A tyrosine, with its broad ring and polar tip, stands out on a largely helical patch of our target, the phage gp6-like head-tail connector protein.

Target sequence: MWYPPKVTTAPSAEPISLVEAKRHLNVFHDDDDALIGSLISVARDHVEKYCGARFASQVVEAQATCWADLARLPVTPVTDADIEYVDTGGATVVLADTVFELRGDGLVLKYGQSWPATQPGSLITLTAVAGFTNCPPAVKHAMLLRIEDLYENRGSVDDADWSAFDSLLSNYRFYT

The starting design, a 63-residue minibinder: HLSPEERRARRRAMIRAYFKLIDAEQMPPEQREAFKEKVKRLFPEDYAAVLAEVQAERARRAQ

The two are predicted to dock like this:
């Protein structure tokens, strides 16, 4: 099983720019740029949780209980993956990239390779670069709607408030 | 085109929405404190006004 992933390097750029957000909100002054920037980050986090996918490139760390779990990674999409494990002597070891390859949203063994023995009860640590290079237009629009909802003091917190988003996000639901 | 008063009202609305997310536990912990510190530093009067509103609402719900 996978423990919940943790973001260790936040996205350097948001899918929604400050200019795009302000245009959508009809904000023509700069007084609240810092606050609007926070709304963009929150909206991205909310849409990512709703979809089960990352829409800005970020680094995540996650831990698995066994090698078989790596067949389906806990984040999507993944473009790079590094693995650490604890060997039978108790040392933390970086798994050589000659052992495995990234295929879709999982890791598979390269020809002739096998997973190494691990210390009983130890965890396998994934460090992954995750996120779509280009955020789809439908997903960006959903983020803008969420930003607007927060900006106008509606602060929707119920799943029922997501009905408009179901249509926009129907092709971007990823369950990992 | 918003007046200064309308801009302040919109700012307070944003701060209020943020507190709603905190109360619903839909805000990552690290963003929670960073937001509070940012608003206290940049907009102390607006922060205080919204906090007072939120505290009064919490007290009413506890009754």
């Amino acid at each position: 099983m996978w423990y919940p992933p943790k973001v260790t390097t936040a996205p350097s750029a948001e899918p929604i720019s400050l200019v795009e957000a302000k245009r959508h909100l009809n904000v023509f002054h700069d007084d609240d740029d810092a606050l609007i920037g926070s709304l963009i980050s929150v909206a991205r986090d909310h849409v990512e949780k709703y979809c089960g996918a990352r829409f800005a490139s970020q680094v995540v760390e996650a831990q698995a209980t066994c090698w078989a779990d790596l067949a389906r990674l806990p984040v999507t999409p993944v473009t790079d993956a590094d693995i650490e494990y604890v060997d039978t002597g108790g040392a933390t070891v970086v798994l050589a990239d000659t052992v495995f390859e990234l295929r879709g949203d999982g890791l598979v063994l390269k020809y002739g390779q096998s997973w190494p023995a691990t210390q009983p009860g130890s965890l396998i640590t994934l460090t992954a670069v995750a996120g779509f290079t280009n955020c789809p237009p439908a997903v960006k629009h959903a983020m803008l709607l969420r930003i607007e909802d927060l900006y106008e003091n509606r602060g929707s917190v119920d799943d029922a408030d997501w009905s408009a988003f179901d249509s926009l996000l129907s092709n971007y639901r990823f369950y990992t | 085109h918003l007046s200064p008063e309308e801009r302040r009202a919109r700012r307070r609305a944003m701060i209020r929405a943020y507190f709603k997310l905190i109360d619903a536990e839909q805000m990552p912990p690290e963003q929670r404190e960073a937001f509070k510190e940012k608003v206290k530093r940049l907009f102390p009067e607006d922060y205080a006004a919204v906090l007072a509103e939120v505290q009064a609402e919490r007290a009413r719900r506890a009754q």

All structures and outcomes here come from computational prediction, not measurement. Each variant is built from the current lead and compared with it. The starting design holds that role first, though it has no reliable placement on the target.

Problem: What happens with binder Arg10 to Trp and Arg16 to Ser in the first helix, plus Gln26 to Tyr in the following loop?

Solution: Predicted affinity decreases. Two positive charges go and two rings arrive, but neither design docks convincingly, so contacts offer no explanation.

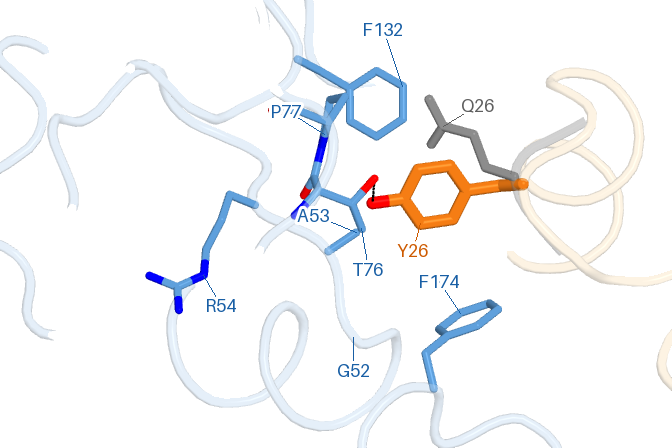
Gln26 to Tyr near target Arg54 and Phe132, with the old binder overlaid on the new pose (old side chain gray, new orange, target blue). Only one of the repeated predictions is pictured each time, with dashes for its possible hydrogen bonds; only those that persist from model to model count as bonds in the text.

Problem: How does Gln31 to Val fare in the binder's second helix?

Solution: It comes out behind in the prediction. Valine generally suits helices less than glutamine does, though with placement unresolved, that is only a possible cause.

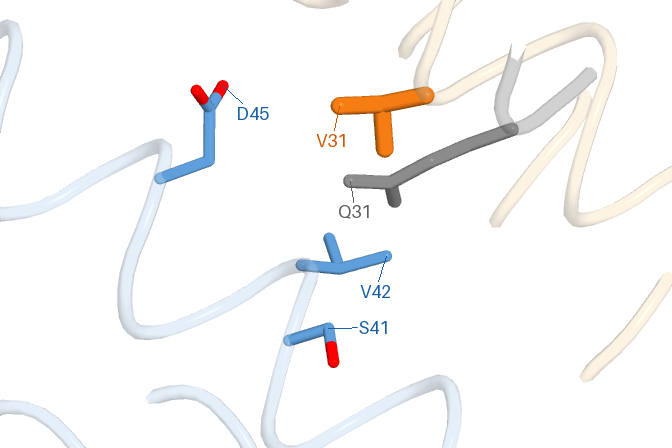
Gln31 to Val beside target Ser41, Val42 and Asp45.

Problem: What about Arg11 to Asn in the first helix?

Solution: The variant is inferior by the score. A long cation becomes a short amide, with no trustworthy interface to interpret.

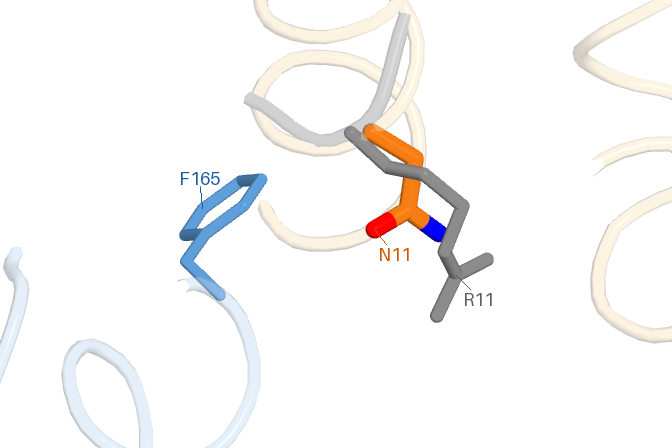
Arg11 to Asn near target Phe165, with the old binder overlaid.

Problem: Suppose we combine Leu21 to Phe and Ala24 to Ile in that helix with Phe43 to Tyr in a loop?

Solution: The trio is predicted to impair binding. All three side chains grow, and the binder's position stays uncertain.

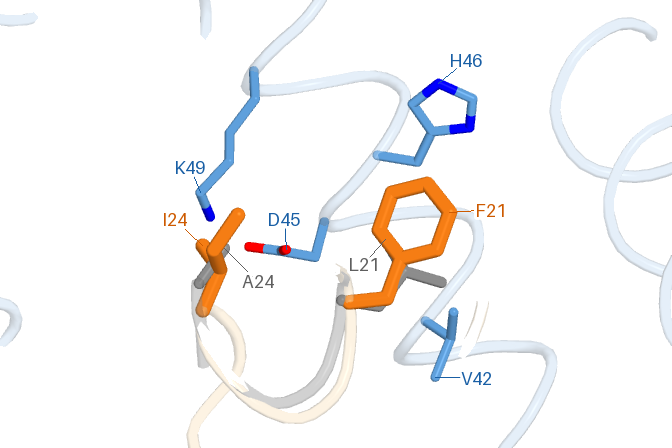
Leu21 to Phe and Ala24 to Ile near target Val42 and His46, with the old binder overlaid.

Problem: And Leu21 to Tyr alone?

Solution: Predicted affinity falls. Neither version settles into a dependable pose, leaving the reason open.

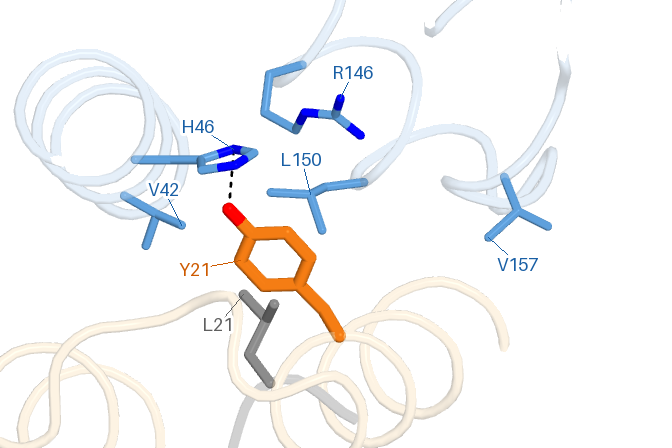
Leu21 to Tyr among target Val42, His46 and Leu150.

Problem: What follows from Tyr18 to Met and Lys20 to Arg in the first helix, with Pro28 to Ser in the loop?

Solution: Predicted affinity increases greatly, and this becomes the current lead. A defined interface appears, with binder Met18 nestled against target Ser38, Leu39 and Val42, where a flexible, greasy chain plausibly fits better than a rigid ring. Binder Arg20 hydrogen-bonds to the backbone of target Arg154, while binder Ser28 has no consistent partner. This variant alone cannot apportion credit.

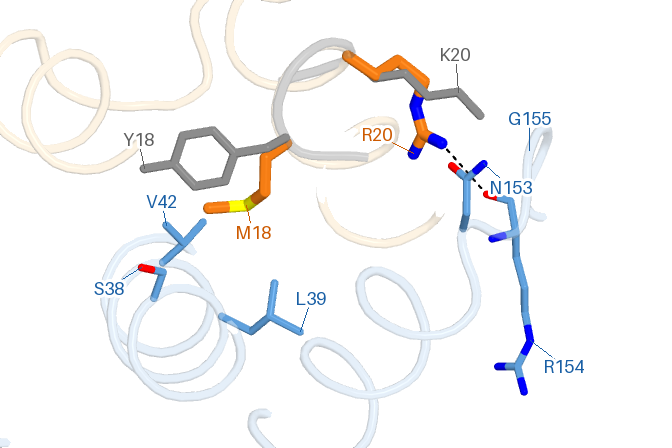
Tyr18 to Met and Lys20 to Arg with target Ser38, Leu39, Val42 and Arg154.

Problem: How do Arg20 to Met, Leu21 to Tyr and Gln31 to Met act together across the two helices?

Solution: They are predicted to destabilize the complex severely. Binder Tyr21 keeps leucine's contacts with target His46 and Leu150 and adds a hydrogen bond to the histidine, while binder Met31 packs more closely than glutamine did. However, the hydrogen bonds from binder Arg20 and the binder's Gln26 backbone vanish, perhaps outweighing those gains.

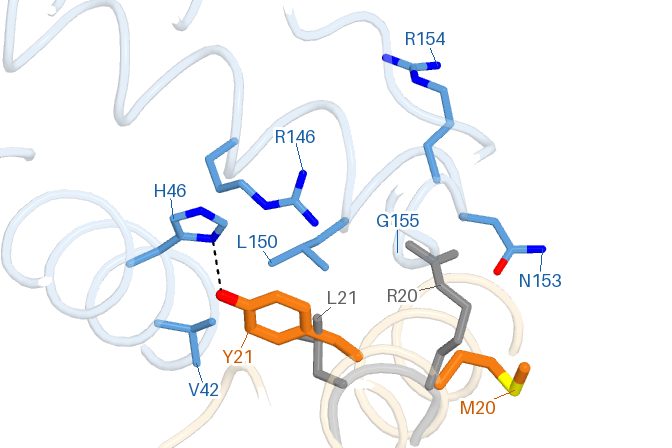
Leu21 to Tyr and Arg20 to Met near target His46, Leu150 and Arg154.

Problem: What does Gln31 to Ile do in the second helix?

Solution: It comes out ahead in the prediction and joins the current lead. Glutamine only grazes target Ser41, Val42 and Asp45, whereas isoleucine rests against the serine and aspartate. Binder Ser28 now hydrogen-bonds to target Asp45 and Lys49, although binder Leu21 and Gln26 lose interactions with target His46. The branched side chain may help seat the neighboring loop.

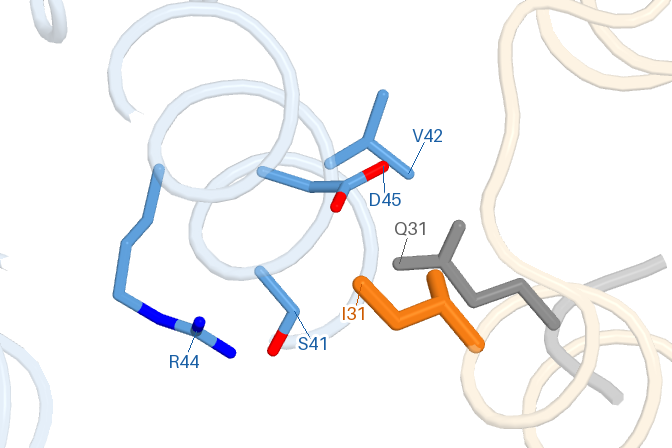
Gln31 to Ile facing target Ser41, Val42 and Asp45.

Problem: What is the effect of Arg7 to Tyr, early in the first helix?

Solution: Predicted affinity decreases. Arginine lies against target His29 and forms a salt bridge with target Asp31, while neutral tyrosine hardly reaches either. Binder Arg11 also loses its bridge to target Asp32, suggesting that charge pairing here outweighs the hydrogen bonds gained elsewhere.

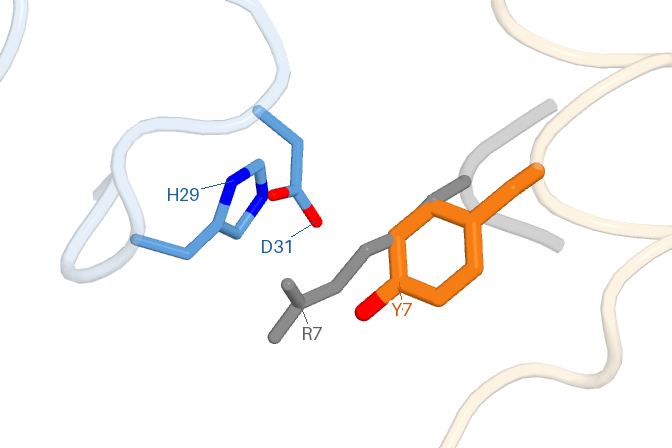
Arg7 to Tyr beside target His29 and Asp31.

Problem: Where does Ile31 to Val leave the design?

Solution: Far behind in the prediction. Valine keeps contact with target Asp45 but trades target Ser41 for Val42, and packing rearranges along the binder's first helix. One missing carbon may alter how the binder sits, though local contacts hardly explain so large a drop.

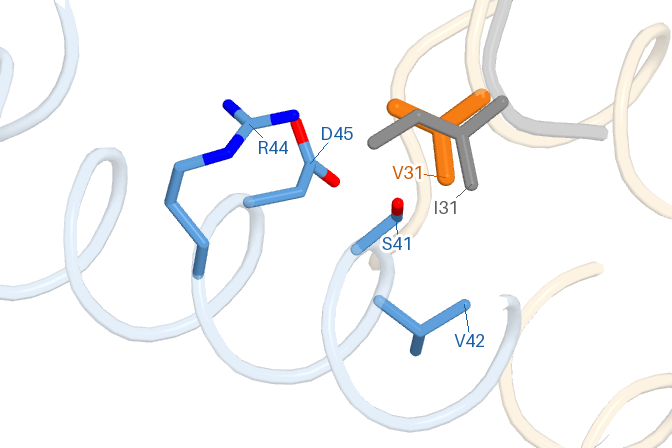
Ile31 to Val beside target Ser41, Val42 and Asp45.

Problem: What if Met18 to Tyr restores the original first-helix residue?

Solution: Predicted affinity drops steeply. Methionine's packing against target Ser38, Leu39 and Val42 gives way to an unresolved pose. This isolates binder Met18 as important to the current lead, probably because the ring fits that surface poorly.

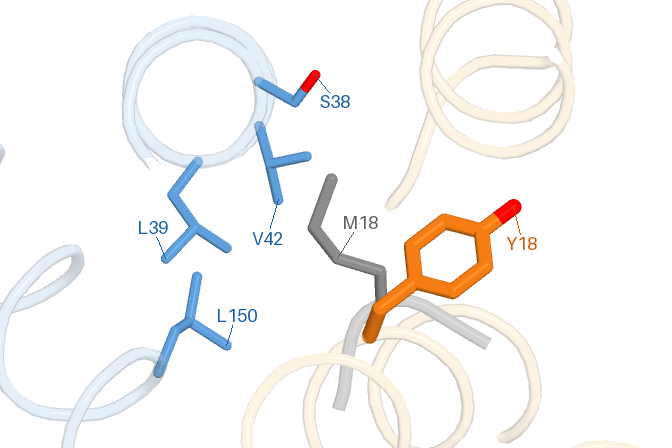
Met18 to Tyr among target Ser38, Leu39, Val42 and Leu150.

Problem: How does the second helix take Glu30 to Asn?

Solution: The prediction is essentially unchanged, and the current lead keeps glutamate. Both side chains touch target Val7. Asparagine removes a negative charge near target Asp45, so that repulsion seems to cost little.

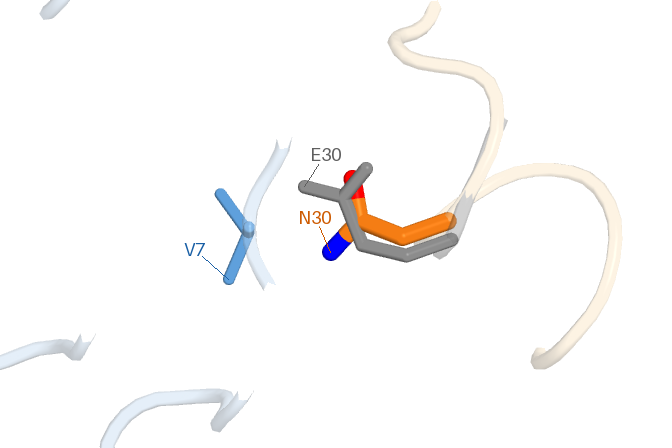
Glu30 to Asn next to target Val7.

Problem: What comes of Arg11 to Gly, Ala13 to Tyr and Leu21 to Ser, all in the first helix?

Solution: The variant is far inferior by the score and cannot be placed reliably. The original residues meet target Asp32, Asn153 and Leu150, respectively. A lost salt bridge, a glycine-loosened helix, crowding by tyrosine or reduced hydrophobic packing could each contribute.

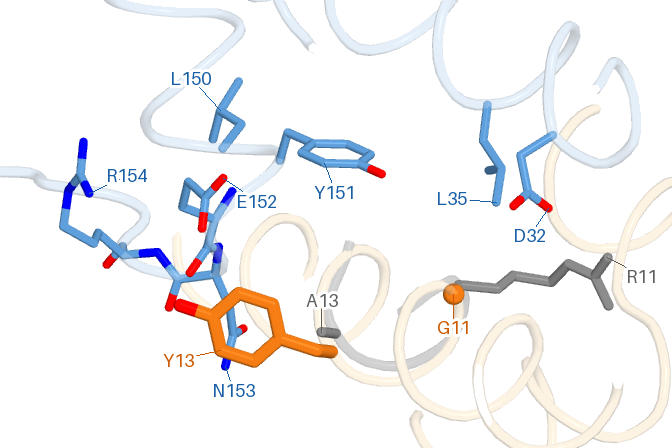
Ala13 to Tyr and Arg11 to Gly, overlaid on the earlier pose near target Asp32 and Asn153.

Problem: And Ile15 to Arg in the same helix?

Solution: It is predicted to impair binding severely. Isoleucine leans on target Leu35, but with arginine no clear pose emerges. A charged group is probably unwelcome against this nonpolar spot.

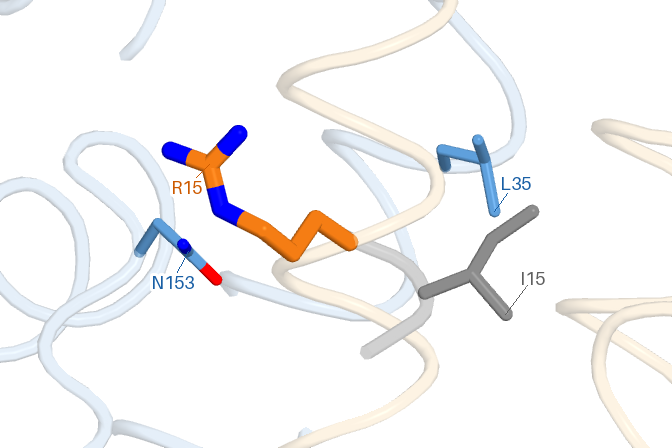
Ile15 to Arg, overlaid on the earlier pose near target Leu35 and Asn153.

Problem: What happens when Arg20 to Lys undoes an earlier first-helix replacement?

Solution: The two are about level by the score, and arginine stays. By now it only brushes target Asn153 and Gly155, as does lysine, so this position appears to accept either cation.

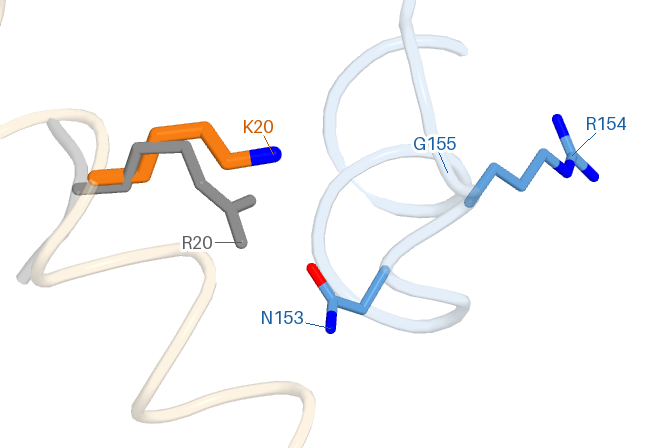
Arg20 to Lys near target Asn153, Arg154 and Gly155.

Problem: How about Arg10 to Leu in the first helix, Ser28 to Arg in the loop and Lys38 to Trp in the second helix?

Solution: Together they are predicted to destabilize the complex greatly. The original residues all make hydrogen bonds: Arg10 to the backbone of target Tyr151, Ser28 to target Asp45 and Lys49, and Lys38 to target Ala34 and Ser38. The variant docks differently, with its Leu10 on target Trp162, its Trp38 on target Leu35 and Leu150, and its Arg28 lacking a stable partner. The lost polar links may help set the orientation.

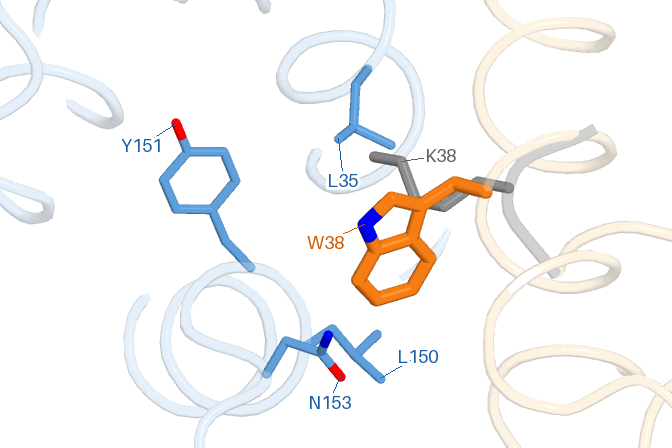
Lys38 to Trp near target Leu35 and Leu150, with the old binder overlaid.

Problem: What results from Arg10 to Asp and Ala17 to Ser in the first helix, with Val39 to Ile in the second?

Solution: Predicted affinity decreases sharply, and the pose changes. Binder position 10 leaves target Tyr151 for a salt bridge with target Arg146, and position 17 leaves target Leu150 to hydrogen-bond with target Asp45 and His46. Position 39 stays peripheral. The new polar contacts apparently cannot make up for the old arrangement, though no single replacement can be blamed.

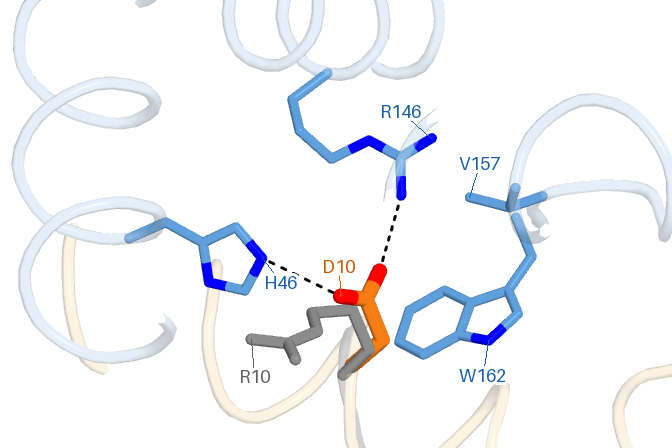
Arg10 to Asp near target His46, Arg146 and Trp162, with the old binder overlaid.

Problem: How does Gln26 to Ile play out in the loop?

Solution: It comes out behind in the prediction. Glutamine skims target Asp45, whereas isoleucine presses against target His46 and Val157. Binder Ile31 loses its packing with target Ser41, which may matter, but gains elsewhere leave the cause unclear.

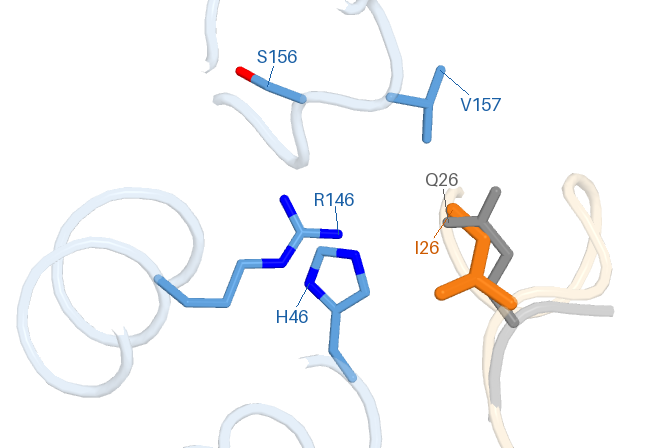
Gln26 to Ile near target His46, Arg146 and Val157.

The best design overall carries Tyr18 to Met, Lys20 to Arg, Pro28 to Ser and Gln31 to Ile. It is far superior to the start by the score, with a confidently predicted interface.

Its sequence: HLSPEERRARRRAMIRAMFRLIDAEQMSPEIREAFKEKVKRLFPEDYAAVLAEVQAERARRAQ

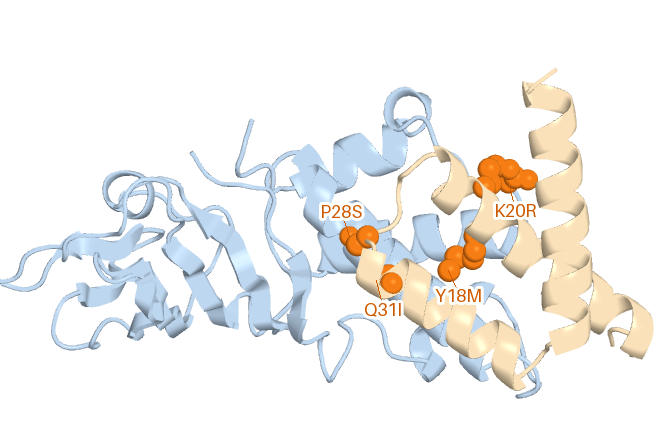
The final complex, with the target pale blue, the binder pale orange and side chains that differ from the start as orange spheres.

Against this target, the predictions favor a nonpolar center with a polar rim. At the center, binder Met14, Ile15, Met18, Met27 and Phe35 cover target Leu35, Leu39 and Val42, while binder Ala17 and Leu21 meet target Leu150. The clearest preferences are flexible methionine at binder position 18 and isoleucine at 15 and 31.

At the rim, they favor binder arginines at 7 and 11 facing target Asp31 and Asp32. Hydrogen bonds from binder Arg10, Ser28 and Lys38 also look useful, although those positions change only in combinations. Binder positions 20 and 30 tolerate the mild swaps tried.

The predictions argue against tyrosine at binder position 7 or 18, arginine at 15, valine at 31 and isoleucine at 26. Extra packing alone is a poor guide, since several variants gain contacts and still lose predicted affinity.